# Antibody variants against a Weissella capsid protein

This site on a capsid protein from Weissella posed a problem of mixed chemistry. Built mostly from strands and loops, it set aromatic and aliphatic side chains among acidic and other polar groups. An antibody covering such a surface has to bury the greasy parts while leaving the polar ones either a partner or access to water.

Target sequence: MDLLNQLAKKVNQLDLSEPLTKSNINADYKFGIYTLPGSKIVEEDMAGNQEKLIPIEIAYRSNDYTKATNMLTQVSDMLNNLSQLDTDESYSFNRLDIEPQPYATGLMINDEGVFLLDFSVTITTKKERVYD

Starting antibody Fv: VH: QVQLVQSGAEVKKPGSSVKVSCKASGGTFSRNYYHWVRQAPGQGLEWMGGILLFYDTLDYNQRFKGRVTITADESTSTAYMELSSLRSEDTAVYYCARGDEENRNLGTPAYWGQGTLVTVSS VL: DIVMTQTPLSLSVTPGQPASISCRSSQSLLFPDILTPLHWYLQKPGQSPQLLIYFASNRASGVPDRFSGSGSGTDFTLKISRVEAEDVGVYYCMQTRQIPDTFGQGTKLEIK

Structure prediction before any mutation:
Amino acid sequence: MDLLNQLAKKVNQLDLSEPLTKSNINADYKFGIYTLPGSKIVEEDMAGNQEKLIPIEIAYRSNDYTKATNMLTQVSDMLNNLSQLDTDESYSFNRLDIEPQPYATGLMINDEGVFLLDFSVTITTKKERVYD
Amino acid sequence: QVQLVQSGAEVKKPGSSVKVSCKASGGTFSRNYYHWVRQAPGQGLEWMGGILLFYDTLDYNQRFKGRVTITADESTSTAYMELSSLRSEDTAVYYCARGDEENRNLGTPAYWGQGTLVTVSS
Amino acid sequence: DIVMTQTPLSLSVTPGQPASISCRSSQSLLFPDILTPLHWYLQKPGQSPQLLIYFASNRASGVPDRFSGSGSGTDFTLKISRVEAEDVGVYYCMQTRQIPDTFGQGTKLEIK
């Protein structure tokens, strides 16, 4: 399932000052995307296809609050308008629900603040079919 | 419910080491920042350092660098602070404290352990 | 290091009267426009510190509304609108803007 890769691709099309990486933030990466705990099945149909909610977080580490907030707001605006997403066909993209306010966490890493943008993506997992 | 339960009081000789534990419950252990703060008798609060596993963050007050080792074990939800080469002025109550994940305030010491008295005497 | 200076160091208050404690930092705590990582704690006799106020003005969960914080930049104030007997202890300000985190010297509050 390439959900995070496809989301990262969309974010990186914004031509921001930092590339988004499918990785946690650390000494080498300032801008990361990853899943959070708490994925859940929202619905299941009669054929056993499952609608799943996946909580996702984008983190940015910066010493400039205004730049970090502006950057994450651009990401939030783009994600809030996202109507479709390419997939590797292991799932289908249903919708993205975003809390549009990025926030400062109060954490400091190497004298830089950590800023977060939280959202969830709802997908449908496809079942394999047997051909006659 | 957030709770931080620390190891018991210790009496140590100068030149030895002490390792204080802080067992956490409530929240996601790896996503919370654990501070270590000490208080000498009749004195104020002194921040020693902290650890956050989720972001591979390990911070030390340079005043203690070289003598303090802060670690954490996610499997037991326990943070540790070890102070080596103990001196009489290291006699203090040692506190652990955790950020407030629930109010998106991860860097502030919001929930505190009960404290561990470490007495350094000959 | 950022030095945090509290005034007064000791305060004696009649129950029901207001109290005010000042905290000054040696450099600005403003984290560009909005966030100020300045916190207030109460340490009651024989107890661990208890968070009262975070980010200058936000009350922590379970803290009575008679406690309020204000200020920005380098000058901060903790106010208690009506002091009660349970408010006795030592009050500390703390900054988390820059490593190492630092506390003020404390203000001891007593009841007259």

Residues are numbered sequentially along each chain, without an antibody numbering scheme. All structures and binding changes described here were computed, and none was measured. Each step was compared with the working design, the best variant up to that point.

1. Heavy-chain Y55F and R104Y together gave a predicted hold on the target far looser than the starting design's. Heavy-chain Y55 had rested against target I25 and L107 and hydrogen-bonded to target Y34 and E57, while heavy-chain R104 lay against target Y103. Phenylalanine lacks tyrosine's hydroxyl, and tyrosine trades arginine's flexible, charged arm for a ring. Either change could have hurt, and the variant had no reliable modelled pose to examine.

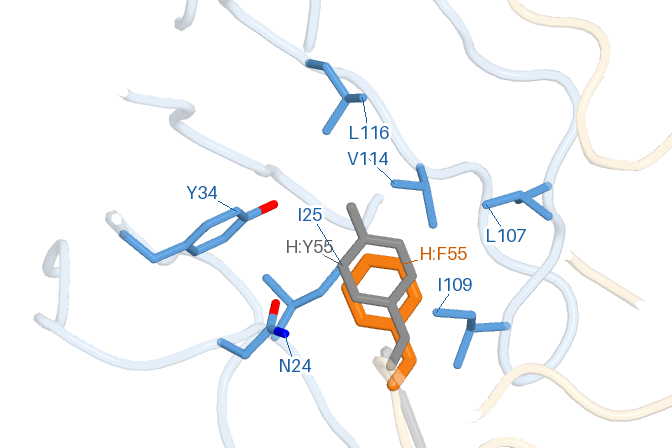
Heavy-chain Y55F laid onto the working design's pose near target I25, Y34 and L107, with the old side chain gray, the new one orange and target residues blue. The close-ups each come from a single predicted structure, whose polar contacts are dashed; the text counts only contacts that most of the models share.

2. Under heavy-chain G107D and light-chain F31S, the interface was predicted to become weaker. Heavy-chain G107 had grazed target G106 and L107, and light-chain F31 had covered target G113 and F115. The variant could not be placed with confidence. A charge beside a nonpolar patch and the loss of an aromatic ring were both plausible costs.

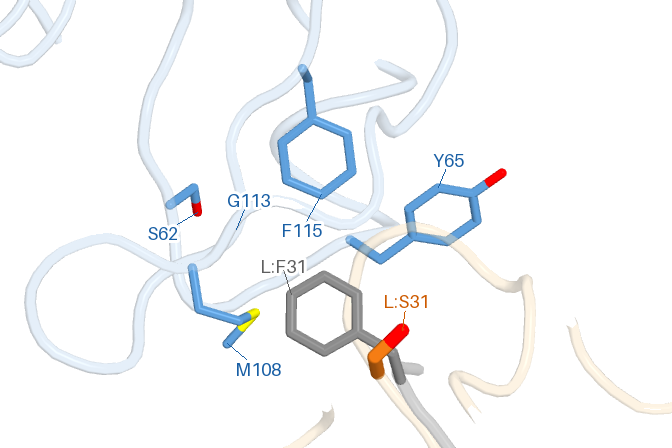
Light-chain F31S laid onto the working design's pose, near target Y65, M108, G113 and F115.

3. The predicted outcome of light-chain P37L was a large loss of engagement. The proline had no consistent contact with the target, and the variant's pose was uncertain, so contacts did not explain the result. Proline restricts the backbone and may have helped shape the first light-chain loop in this design.

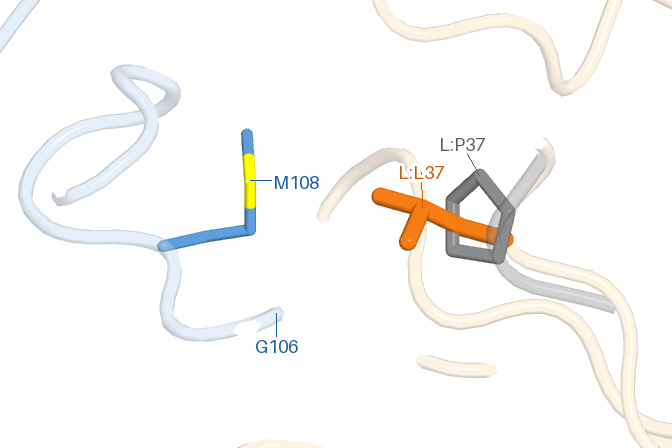
Light-chain P37L superimposed on the working design's pose, with target G106 and M108.

4. With light-chain F31M, the antibody was expected to associate less readily than the working design. No dependable pose emerged, but this time the position had changed alone. Methionine is also hydrophobic, which suggests that the patch around target G113 and F115 preferred a flat, rigid ring to a flexible chain.

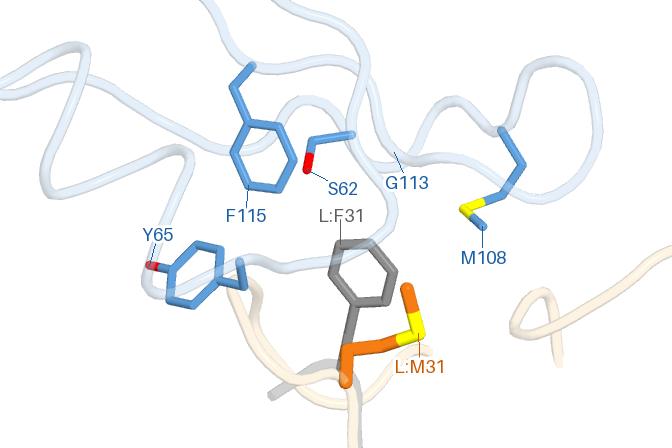
Light-chain F31M laid onto the working design's pose, beside target Y65, M108, G113 and F115.

5. The antibody bearing heavy-chain F54Y was predicted to engage the target less tightly. Heavy-chain F54 had leaned on target Y34 and used its backbone to hydrogen-bond to target N24. Tyrosine adds only a hydroxyl, which may have lacked room or a partner, although the variant's placement was too uncertain to tell.

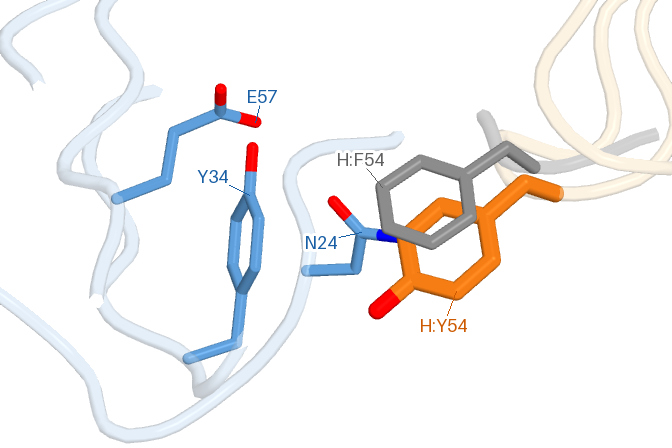
Heavy-chain F54Y overlaid on the working design's pose, with target N24, Y34 and E57.

6. Heavy-chain L106Q with light-chain T96Y left the modelled hold far looser. The original residues had only brushed the target, heavy-chain L106 at target L107 and light-chain T96 at target M108, and the variant had no trustworthy pose. A polar amide beside a leucine or a bulky ring in a threonine's space could each have been responsible. The starting design remained the working design.

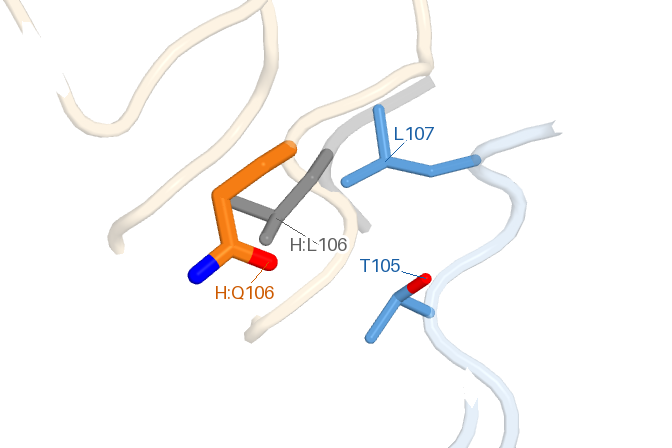
Heavy-chain L106Q laid onto the working design's pose, near target T105 and L107.

7. Under light-chain I34G and Q98K, the predicted interface became stronger. Light-chain I34 had pressed against target Y65, which the glycine only skimmed, and light-chain K98 did not keep the glutamine's faint contact with target D111. The gains lay elsewhere: the pose shifted, light-chain P32 formed a backbone-to-backbone hydrogen bond with target Y65, and light-chain L35 settled against target A104. Removing a branched side chain may have let the loop sit closer, but neither substitution was tested alone. Both were carried forward.

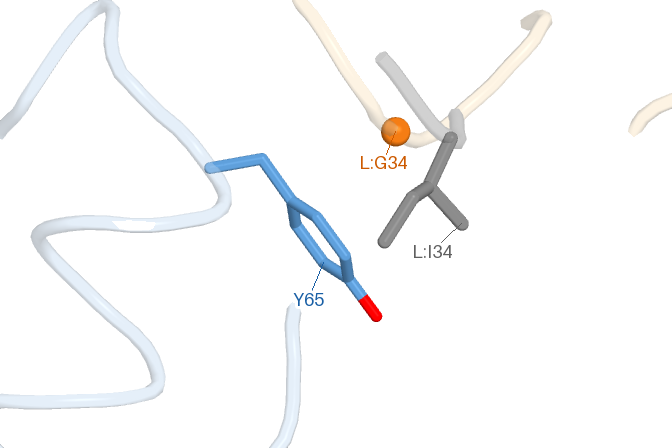
Light-chain I34G beside target Y65, with the previous antibody laid onto the new pose.

8. For heavy-chain L106S and G107L, the computed outcome was a large loss. In the new working design, heavy-chain L106 lay against target T105 and L107 and shared a main-chain hydrogen bond with that threonine, while heavy-chain G107 lightly touched target T105 through L107. The variant could not be reliably positioned. Serine would offer less nonpolar surface, and a leucine in place of glycine might push the backbones apart.

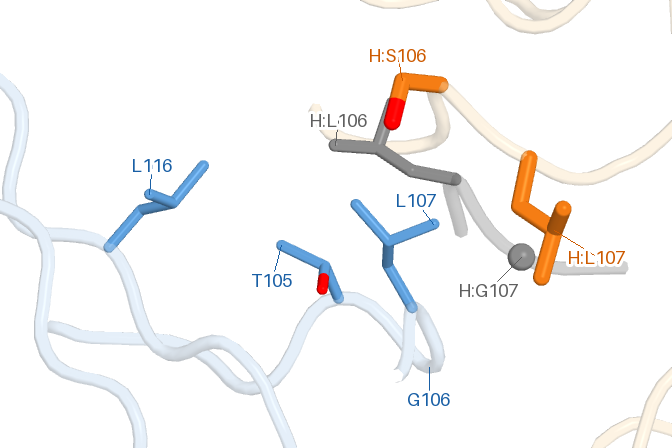
Heavy-chain L106S and G107L, with target T105, G106, L107 and L116.

9. Light-chain P37L, now made in the updated working design, was predicted to make association far less favorable. Once more the proline had no steady contact and the variant no credible pose. An indirect effect on loop shape remained a possible reading.

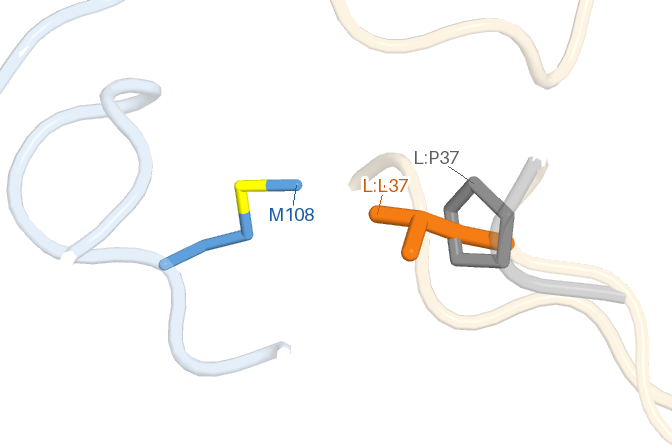
Light-chain P37L laid onto the working design's pose, near target M108.

10. The antibody bearing light-chain L35Y was modelled to engage about as tightly as the working design. The tyrosine kept the leucine's contact with target A104, reached target Y65 and hydrogen-bonded to the backbone of target G106. Hydrogen bonds also appeared from heavy-chain Y55 to target E57, light-chain D33 to target T66 and light-chain R97 to target N63, while the backbone bond between light-chain P32 and target Y65 disappeared. Polar groups give up water to form such bonds, which may be why the additions brought no net gain. The leucine stayed.

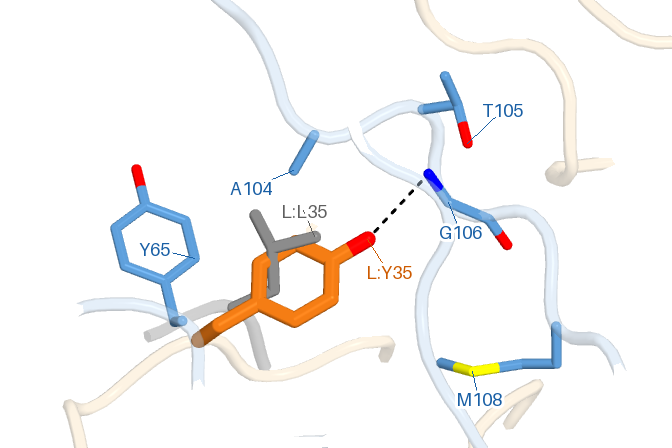
Light-chain L35Y among target Y65, A104, T105, G106 and M108.

11. Heavy-chain T57I with light-chain P37L gave a predicted hold neither firmer nor looser than the working design's. Heavy-chain I57 nestled against target I109, which the threonine had hardly reached, and light-chain L37 grazed target G106 and M108. Heavy-chain Y55 gained a hydrogen bond to target E57, and light-chain P32 lost its backbone bond to target Y65. Since P37L alone had been so costly in the same background, T57I appeared to compensate, perhaps through better hydrophobic contact. Neither substitution was kept.

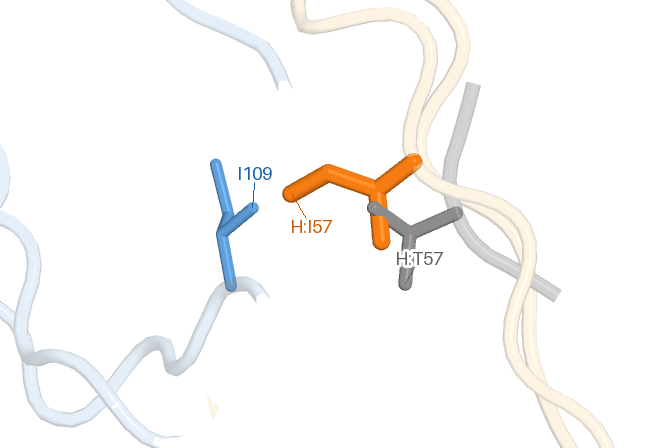
Heavy-chain T57I next to target I109.

12. Under light-chain P32G and F55Q, the computed interface grew stronger. Both positions gave up contact: light-chain G32 only brushed target Y65, without the proline's backbone bond, and light-chain Q55 scarcely met target G106, where the ring had rested. Meanwhile, heavy-chain Y55 reached target V114, light-chain L35 met target Y65, and light-chain R97 hydrogen-bonded to the backbone of target D111. The pair may have let other residues seat better, though their contributions could not be separated. Both joined the working design.

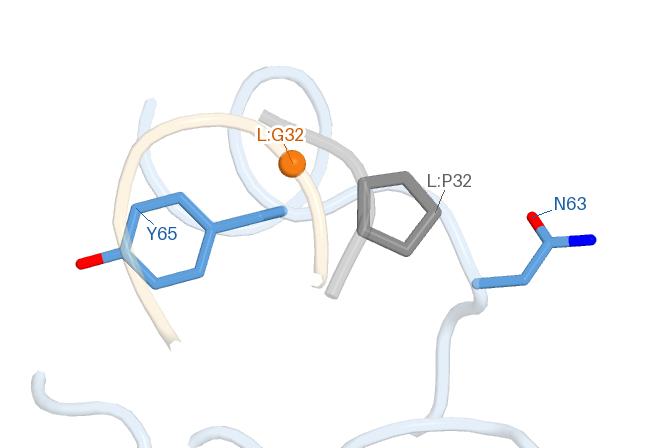
Light-chain P32G with target N63 and Y65.

13. The predicted outcome of heavy-chain L106I was essentially no change. Isoleucine preserved the backbone bond and packing with target T105 and added contact with target L107, while heavy-chain Y55 lost touch with target V114. The position apparently accepted either aliphatic shape, and the leucine was retained.

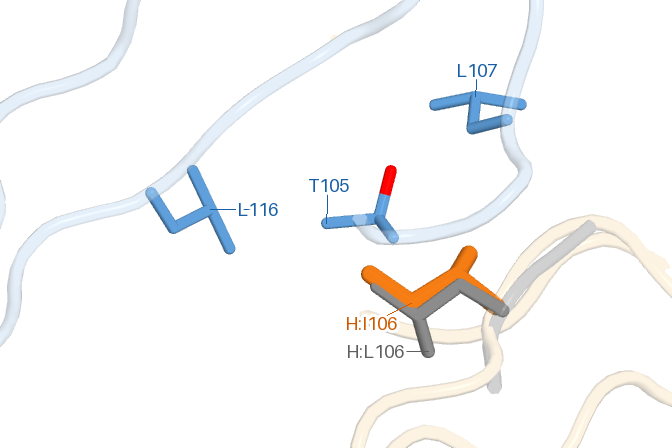
Heavy-chain L106I beside target T105, L107 and L116.

14. With light-chain K98T, the antibody was expected to associate about as readily as the working design. The lysine had by now come to lie against target D111. Threonine made only glancing contact there, and light-chain R97 lost its bond to that aspartate's backbone. These interactions seemed to contribute little, and the substitution was not adopted.

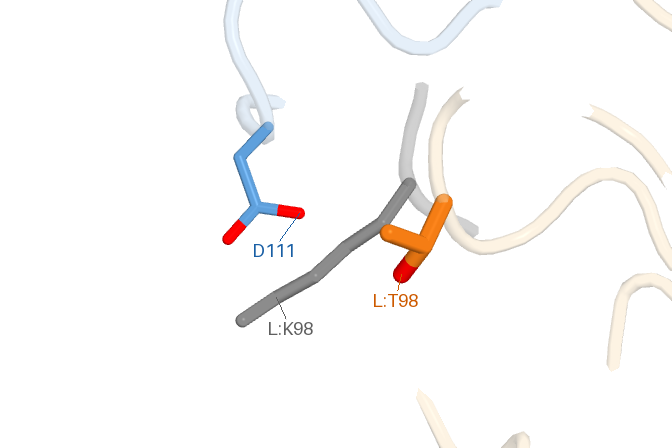
Light-chain K98T near target D111.

15. The antibody bearing heavy-chain F54M was predicted to engage more tightly than the working design. Methionine kept the backbone bond to target N24 and the contact with target Y34, though neither it nor heavy-chain Y55 still packed against that asparagine. Light-chain R97 also lost its bond to target D111. In exchange, heavy-chain T28 met target P37, and heavy-chain R31 gained a hydrogen bond to target Y103 and a salt bridge with target D118. A slimmer, more flexible side chain may have let the first heavy-chain loop approach, consistent with the poorer showing of the larger tyrosine in step 5. The substitution was kept.

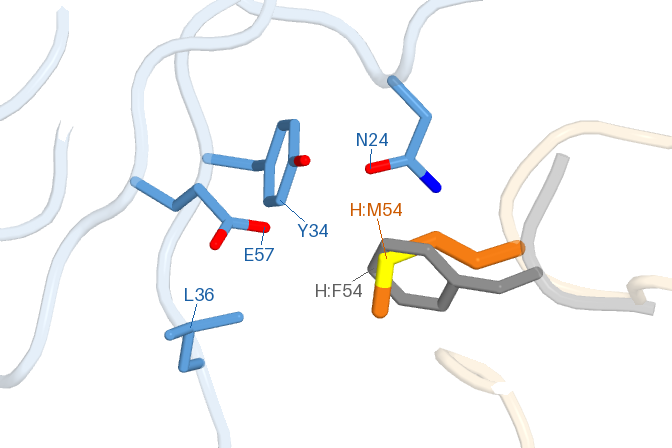
Heavy-chain F54M with target N24, Y34, L36 and E57.

The best design overall combined heavy-chain F54M with light-chain P32G, I34G, F55Q and Q98K. Its predicted binding was far better than the starting design's, and its interface was modelled with confidence.

Final sequence: VH: QVQLVQSGAEVKKPGSSVKVSCKASGGTFSRNYYHWVRQAPGQGLEWMGGILLMYDTLDYNQRFKGRVTITADESTSTAYMELSSLRSEDTAVYYCARGDEENRNLGTPAYWGQGTLVTVSS VL: DIVMTQTPLSLSVTPGQPASISCRSSQSLLFGDGLTPLHWYLQKPGQSPQLLIYQASNRASGVPDRFSGSGSGTDFTLKISRVEAEDVGVYYCMQTRKIPDTFGQGTKLEIK

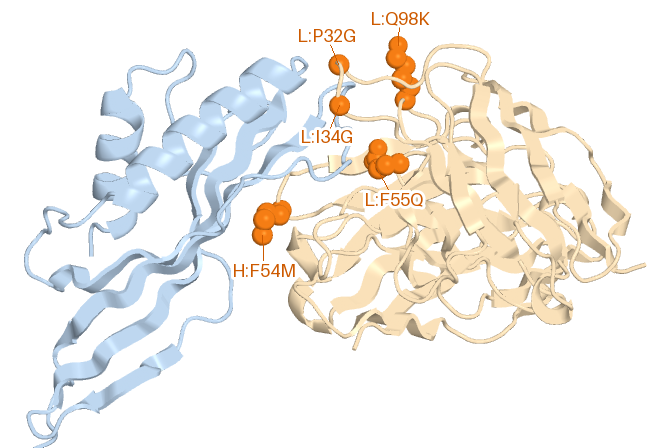
The whole final complex, with the target pale blue, the antibody pale orange and side chains that differ from the start as orange spheres.

The predictions favored a hydrophobic center with polar contacts around it. Heavy-chain Y33 and L52 covered target L107, while heavy-chain L106 and G107 paired their backbones with target T105. Leucine or isoleucine followed by glycine suited that stretch. Light-chain position 31 favored an aromatic ring against target Y65, M108, G113 and F115, with light-chain L35 nearby on target Y65 and A104. Heavy-chain Y55 joined packing on target I25 and I109 to a hydrogen bond with target Y34. Heavy-chain R104 lay on target Y103, and heavy-chain R31 supplied a positive charge for target E57 and D118.

Elsewhere the predictions often favored less bulk: methionine at heavy-chain 54 and, each within a paired substitution, glycine at light-chain 32 and 34 and glutamine at light-chain 55. They disfavored tyrosine at heavy-chain 54, loss of the ring at light-chain 31, and light-chain P37L on its own. Polar residues at heavy-chain 106, larger ones at heavy-chain 107, heavy-chain Y55F and R104Y, and light-chain T96Y also looked worth avoiding, although each was tested only alongside another substitution.